The target was a lysozyme inhibitor from Rhodobacterales.

Target sequence: MKYALTLLTLAGTPAVAQTLDLACTGTAPDWSLTLNGETVEFDYRRTSDLTLMLDTPAVGEAAPRALTLIGRGDSAILILEKTDACRFGTDAGGYDAMVLTQRGETPVLLTGCCLS

Starting minibinder sequence: SKKKKKKKELLKDLLDFLKKNIKDFYKKYPDPNSPENILFRILIGHNLIAAAKFAKKNKDKELKKLAKDVIKEFKKADKNDDFKDFLKKILKDL

In silico complex, binder last:
């Protein structure tokens, strides 16, 4: 039983994107975010430690995805879409990035790029 | 595990925060078509899905009850029928 479960989980377990490491930035306003495994550092007005809790593909599309990030009294959604525009001339994965978060009094939507 | 315990604590803190602050947010941004209301509902929707999936996967009765309480508060305050239907679906699955 235990070994059969292990084999099945290796073959078909849907996984949180634990292998996707990202370095993200944006300007006007300045922000940055890093993802390593499930650990996130997010810097916008302050630095927060967040944890990746959920990876949601777009409805009907598998390419864009929303990463739900939750920390102590803090949350954000990182929306990623793979794009050539954010590669900056490298073979690394480039992503158009949006971050929905609430810092201060109102929700904000930040835009930028991630490299993996 | 220690990772599962940390994730539960983060989700519990988030749900407690939401429960305390739902009314004040909807008083500040009452218009369901305003950008702030829309962005808040998107952010909260993803947070609630994360909490509900975690609670179901781990059969966590404490998080289930807290998530249900939070969802009910959002249903009372929100004025968007599509979001209310979404909240009803999460409640049903919990």

All structures and binding effects described here were computed, not measured.

The first variant carried Ile42→Tyr in the binder's second helix, where isoleucine rested against the target's Leu100. With this replacement, the modelled complex seemed just as tightly bound, so the starting design stayed. Tyrosine only grazed the target's Ile77 and Leu100, suggesting that its extra bulk found little use.

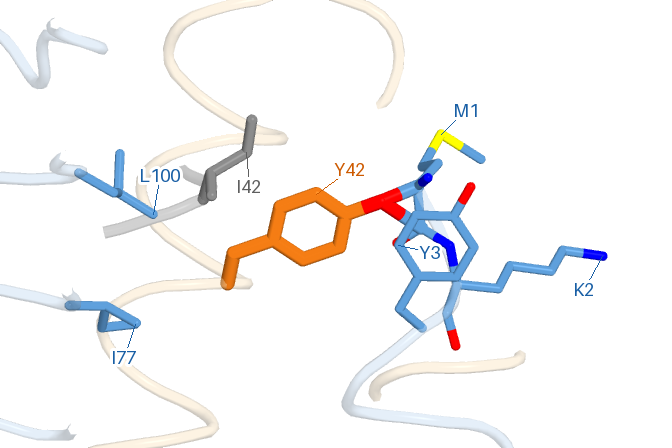
Ile42→Tyr near the target's Ile77 and Leu100, with the old side chain gray, the new one orange and target residues blue. Throughout, dashed lines are the polar contacts of just the one model drawn; the description keeps to bonds found in a majority of the models.

Leu39→His changed a second-helix residue lying against the target's Leu100 and Pro107. As I read the prediction, this was a non-event for binding, and leucine stayed. Histidine kept both contacts, so the site apparently tolerated a more polar ring.

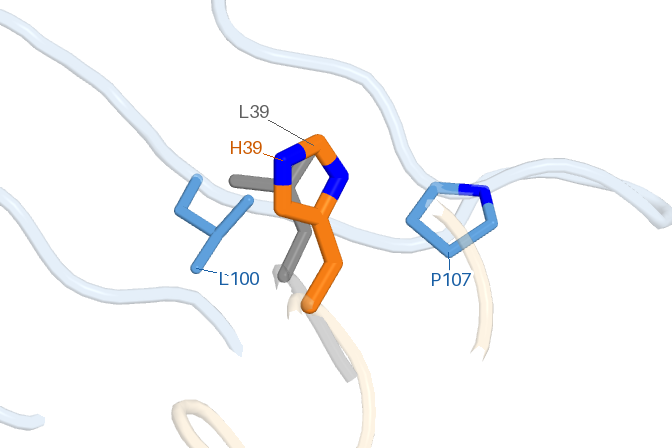
Leu39→His beside the target's Leu100 and Pro107.

Leu39→Glu + Ile42→Phe + Ala50→Val altered second-helix contacts with the target's Leu100, Pro107 and Leu54. The predicted effect was weaker binding, and the variant was dropped. Its placement was uncertain. A charge beside nonpolar residues or crowding from the larger side chains could have been responsible.

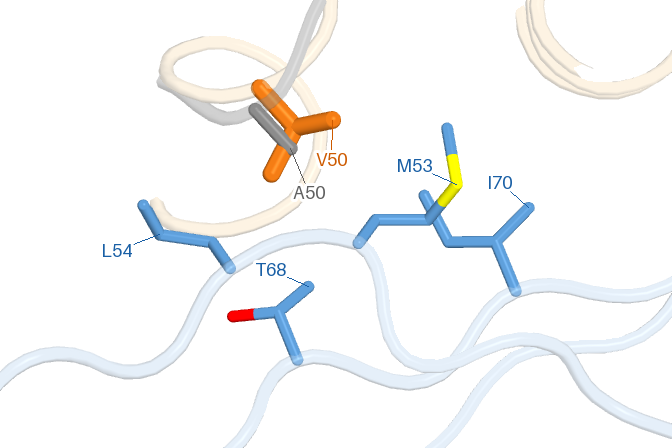
Ala50→Val near the target's Met53, Leu54, Thr68 and Ile70.

In Asp13→Thr + Leu14→Ala + Glu36→Lys, the first-helix aspartate had formed a salt bridge with the target's Arg72, while the leucine met its Ile70 and the glutamate its Pro107. The modelled complex seemed more loosely bound, and the variant was discarded. No reliable arrangement emerged, though losing both a charge pair and nonpolar bulk was a plausible cause.

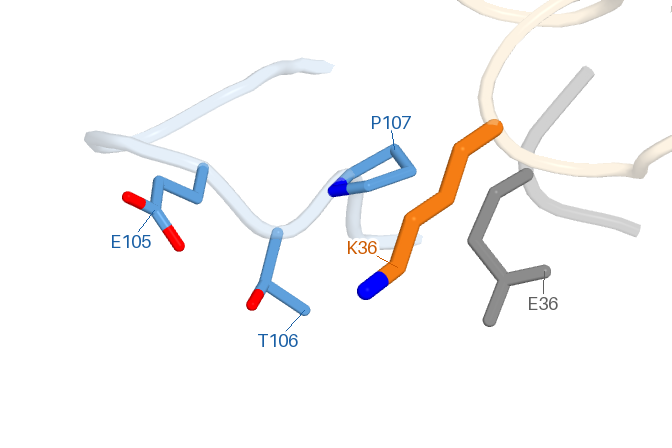
Glu36→Lys near the target's Glu105, Thr106 and Pro107.

Lys6→Arg + Leu11→Gly + Leu39→Phe changed residues that brushed the target's Thr51, grazed its Met53 and Ile70, and lay against its Leu100 and Pro107, respectively. I read the prediction as a loss for binding, and none was kept. The binding geometry was unclear. Glycine tends to destabilize helices, but its effect was not isolated.

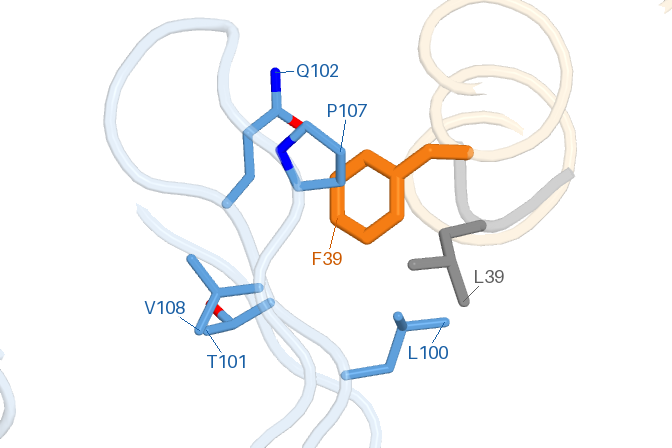
Leu39→Phe near the target's Leu100, Gln102 and Pro107.

In Lys6→Glu + Leu43→Met + Ala50→Asp, the lysine had skimmed the target's Thr51, the leucine sat against its Ala76, Ile77 and Leu100, and the alanine met its Leu54. Binding was predicted to weaken, so the starting design remained. The variant could not be placed reliably. Aspartate may have been costly to bury against leucine.

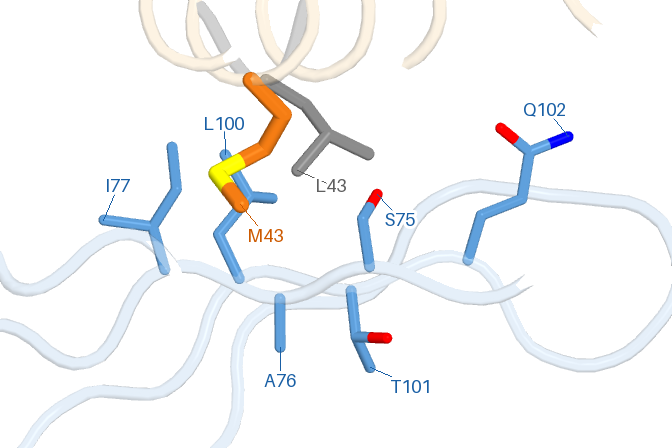
Leu43→Met, overlaid on the earlier design's pose, near the target's Ala76, Ile77 and Leu100.

Leu39→Tyr again replaced the leucine against the target's Leu100 and Pro107. With tyrosine, the modelled complex seemed more tightly bound, making this the best design so far. The ring kept those contacts and reached the target's Leu109. That wider nonpolar coverage probably helped, although the binder's Leu43 lost contact with the target's Leu100.

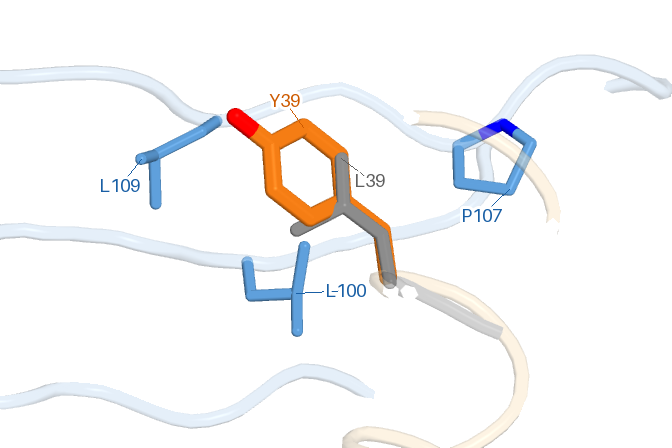
Leu39→Tyr with the target's Leu100, Pro107 and Leu109.

In Lys3→Met + Tyr29→Glu + His46→Ile, the lysine had brushed the target's Glu38, the loop tyrosine hydrogen-bonded to its Thr106, and the histidine leaned on its Ile77. As I saw it, this was a large predicted loss, and it was rejected. No dependable pose emerged. Glutamate might have been repelled by the target's Glu105, but any of the replacements could have contributed.

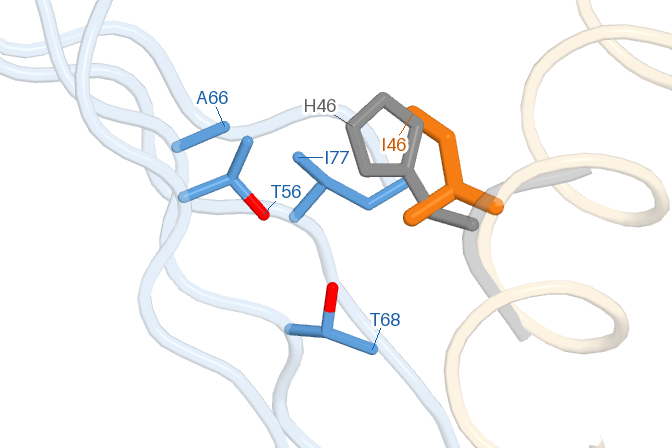
His46→Ile near the target's Ala66, Thr68 and Ile77.

Phe40→Tyr added a hydroxyl to a second-helix ring resting on the target's Gln102. The predicted effect was much stronger binding, and this became the best design so far. Tyrosine met both Gln102 and Pro107 on the target, and the binder's Leu43 regained the target's Leu100. No new hydrogen bond appeared, so better seating of the helix was a possible explanation.

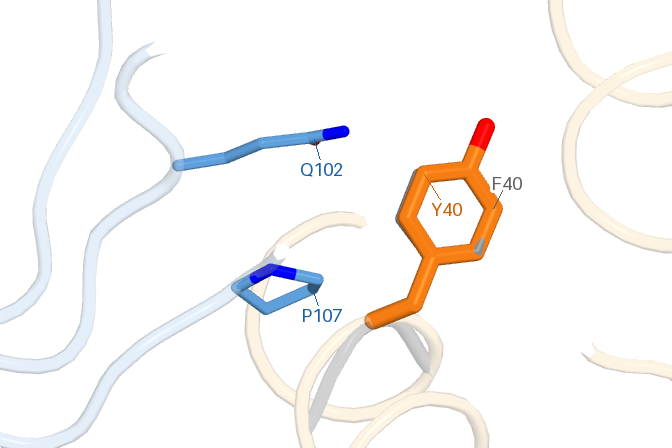
Phe40→Tyr with the target's Gln102 and Pro107.

Leu10→Val shortened a first-helix residue touching the target's Met53, Gly71 and Arg72. With valine, the modelled complex seemed more loosely bound, so leucine stayed. Valine traded the target's Arg72 for its Ile70, and new contacts appeared elsewhere, including the binder's Phe17 with the target's Gly73. These apparently did not compensate for the shorter reach.

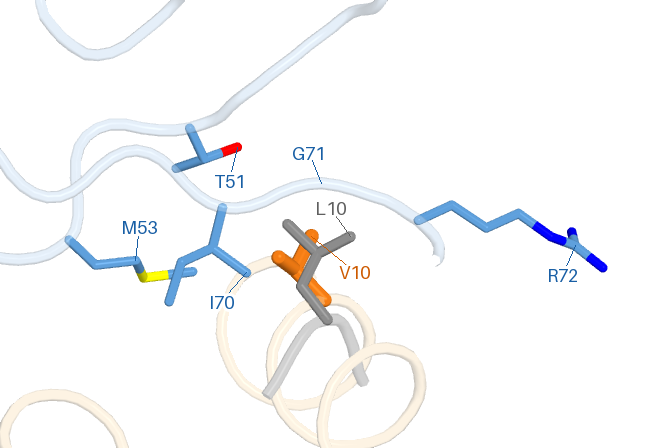
Leu10→Val near the target's Met53, Ile70, Gly71 and Arg72.

His46→Phe + Asn80→Ser changed the histidine against the target's Ile77 and a loop residue with no lasting target contact. I read the prediction as a gain, and both entered the best design so far. Phenylalanine touched the target's Ala66 as well as Ile77, while serine made no lasting contact. A nonpolar ring plausibly suited that patch, though the pair was never separated.

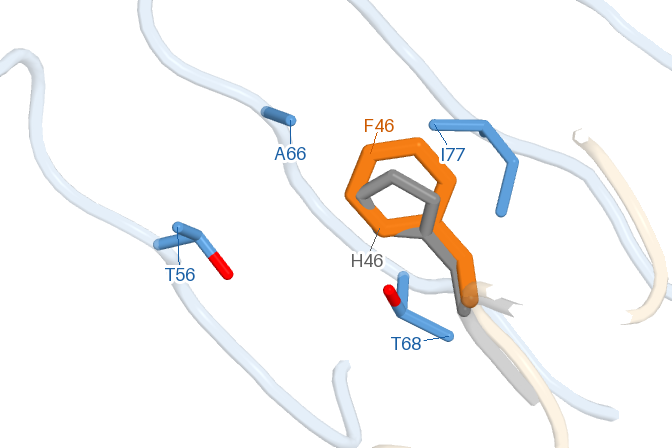
His46→Phe near the target's Ala66 and Ile77.

Leu10→Lys + Leu14→Val + Leu43→Lys replaced leucines that met, respectively, the target's Met53, Gly71 and Arg72, its Ile70, and its Ser75, Ala76, Ile77, Leu100 and Thr101. Binding was predicted to become much weaker, and the variant was dropped. Its position was unresolved. Burying lysines in these largely nonpolar sites would probably have been expensive.

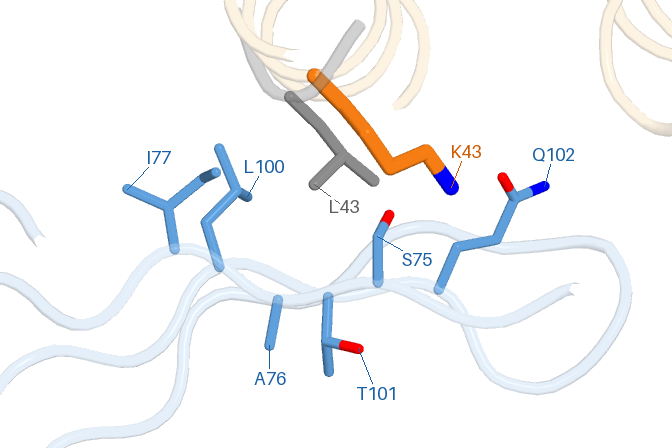
Leu43→Lys, overlaid on the earlier design's pose, near the target's Ala76, Ile77 and Leu100.

Glu36→Ala trimmed a side chain that by then only brushed the target's Thr106 and Pro107. With alanine, the modelled complex seemed equally tight, and glutamate was retained. Alanine made the same faint contacts, suggesting that the charge contributed little.

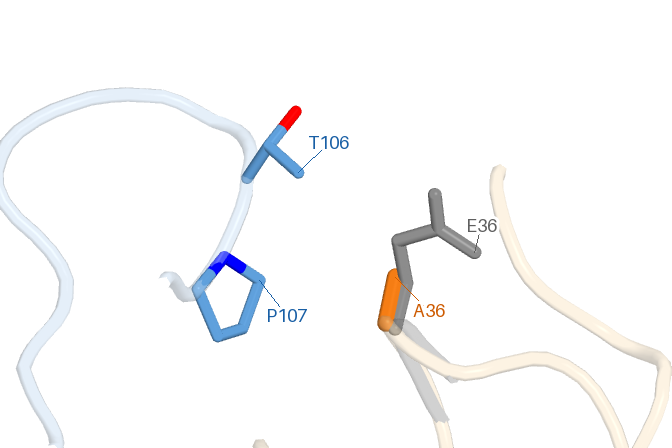
Glu36→Ala, with the old binder overlaid on the new pose, beside the target's Thr106 and Pro107.

In Leu11→Arg + Tyr29→Arg + Phe46→Met, the leucine had rested on the target's Met53, the tyrosine hydrogen-bonded to its Thr106, and the phenylalanine covered its Ala66 and Ile77. To my eye, this was a large predicted loss, and nothing was kept. The pose was uncertain. A charge beside methionine and the removal of aromatic rings were both possible causes.

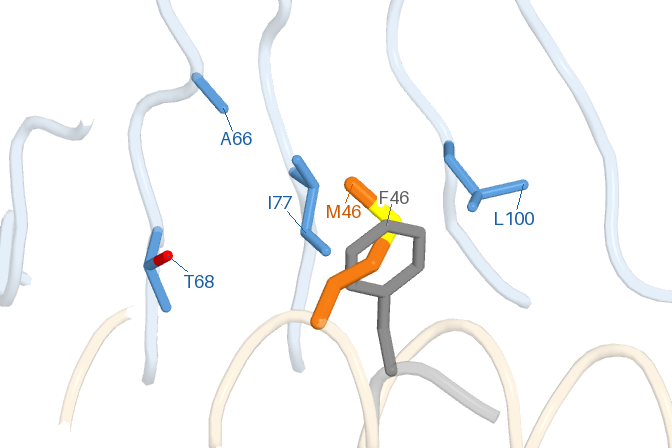
Phe46→Met near the target's Ala66, Thr68 and Ile77.

In Lys7→Pro + Leu10→Ile, the lysine had formed a salt bridge with the target's Glu38 and lain along its Thr51 and Met53, while the leucine met its Met53, Gly71 and Arg72. The expected effect was much weaker binding, and the pair was discarded. No trustworthy placement emerged. Proline was the likelier culprit, since it cannot form that salt bridge and disrupts helices.

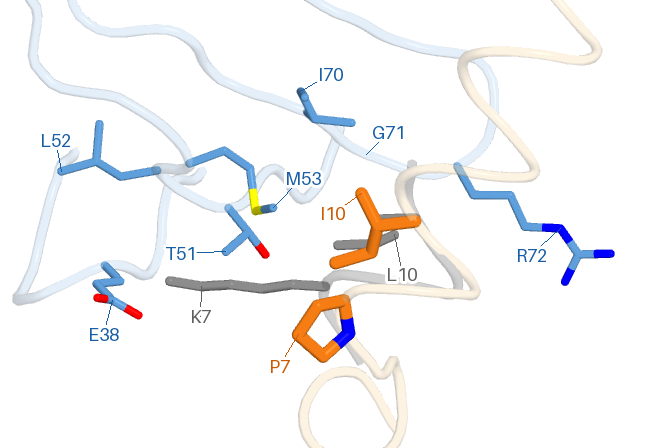
Lys7→Pro + Leu10→Ile near the target's Glu38, Thr51, Met53 and Arg72.

In Leu10→Ile + Leu14→Phe + Tyr39→Leu, the first leucine had touched the target's Met53, Gly71 and Arg72, the second its Ile70, and the tyrosine its Leu100 and Pro107 through Leu109. The modelled complex seemed more tightly bound, and this became the best design so far. Isoleucine added the target's Ile70. Phenylalanine covered the target's Ile70, Asp74 and Ser75, and its backbone hydrogen-bonded to that of Arg72. The binder's Leu11 and Ala50 also gained the target's Ile70 and Thr68, respectively. Fuller packing around Ile70 may have outweighed Leu39's retreat to the target's Leu100 and Pro107, but no replacement could be credited alone.

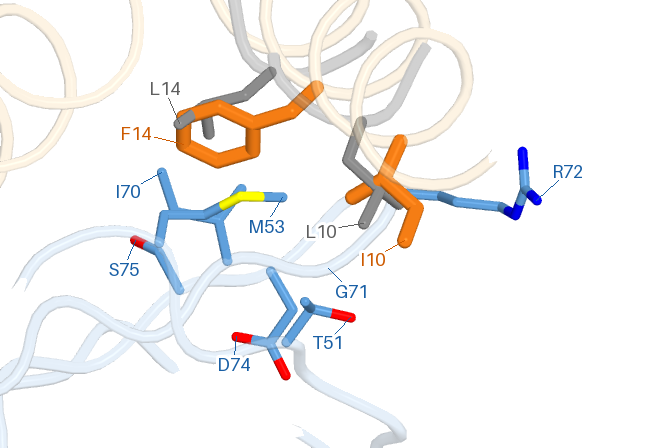
Leu10→Ile + Leu14→Phe near the target's Met53, Ile70, Arg72 and Ser75.

Leu11→Lys changed a first-helix residue now nestled against the target's Met53 and Ile70. I read the prediction as a large loss, and leucine stayed. Although the variant could not be positioned reliably, this lone replacement suggested a need for nonpolar bulk here, consistent with the earlier glycine and arginine variants.

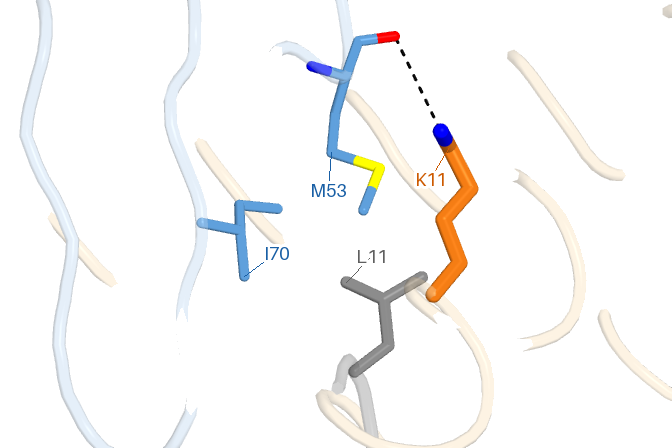
Leu11→Lys beside the target's Met53 and Ile70.

In Ile10→Leu + Tyr29→His + Glu36→Ala, the isoleucine had met the target's Met53 and Ile70 through Arg72, the tyrosine hydrogen-bonded to its Thr106, and the glutamate touched its Pro107. Predicted binding became neither stronger nor weaker, so none was adopted. Leucine exchanged the target's Met53 and Ile70 for Thr51, alanine made only glancing contacts, and histidine hydrogen-bonded to the target's Thr106 and Glu105 backbone. The binder's Phe14 lost its backbone bond, while its Phe46 reached the target's Thr56. Gains and losses may have cancelled.

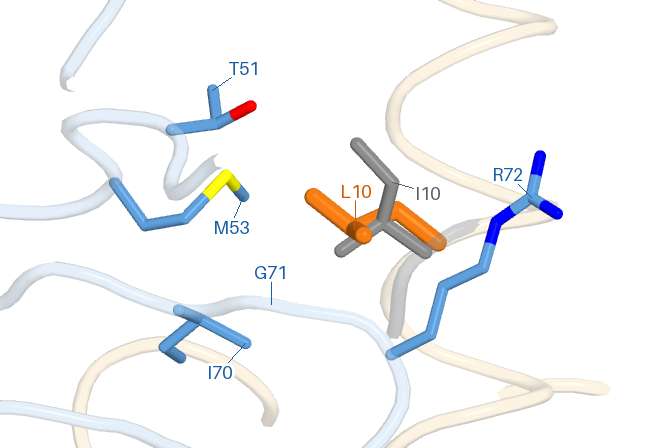
Ile10→Leu near the target's Thr51, Met53, Ile70 and Arg72.

Phe14→His replaced the ring covering the target's Ile70, Asp74 and Ser75. With histidine, the modelled complex seemed just as tightly bound, and phenylalanine stayed. Histidine touched the target's Ile70, Gly73 and Asp74 and hydrogen-bonded to the backbone of its Gly71, Gly73 and Asp74. These bonds perhaps only repaid the cost of burying a more polar ring.

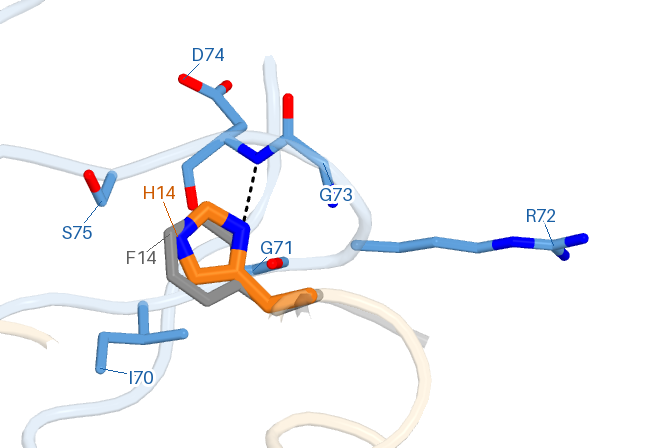
Phe14→His beside the target's Ile70, Gly71, Gly73 and Asp74.

The best design overall carried Leu10→Ile + Leu14→Phe + Phe40→Tyr + His46→Phe + Asn80→Ser, with position 39 back at leucine. It had a confidently modelled interface and was predicted to bind far better than the starting design.

Final sequence: SKKKKKKKEILKDFLDFLKKNIKDFYKKYPDPNSPENILYRILIGFNLIAAAKFAKKNKDKELKKLAKDVIKEFKKADKSDDFKDFLKKILKDL

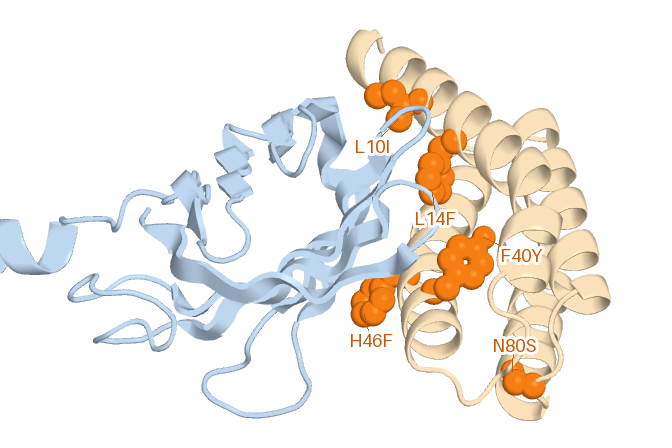
The final complex, with the target pale blue, the binder pale orange and side chains differing from the start as orange spheres.

The predictions favored two helices covering the target's nonpolar strand residues. On the binder's first helix, that meant isoleucine or leucine at 10, leucine at 11, and phenylalanine or histidine at 14, around the target's Met53, Ile70 and adjoining loop. On the second, it meant Tyr40 against the target's Gln102 and Pro107, Leu43 and Phe46 around its Ile77, and small Ala50 beside its Leu54. Position 39 accepted leucine, histidine or tyrosine, with tyrosine preferred when tested alone.

Polar contacts completed the modelled interface: the binder's Lys7, Asp13 and Lys28 paired with the target's Glu38, Arg72 and Glu105, respectively, while its Tyr29 and Asn47 hydrogen-bonded to the target's Thr106 and Ser75. The predictions most clearly disfavored lysine at binder position 11 and valine at 10. On evidence from combined replacements only, they also argued against charges at 10, 39, 43 or 50, and against proline or glycine within the first helix.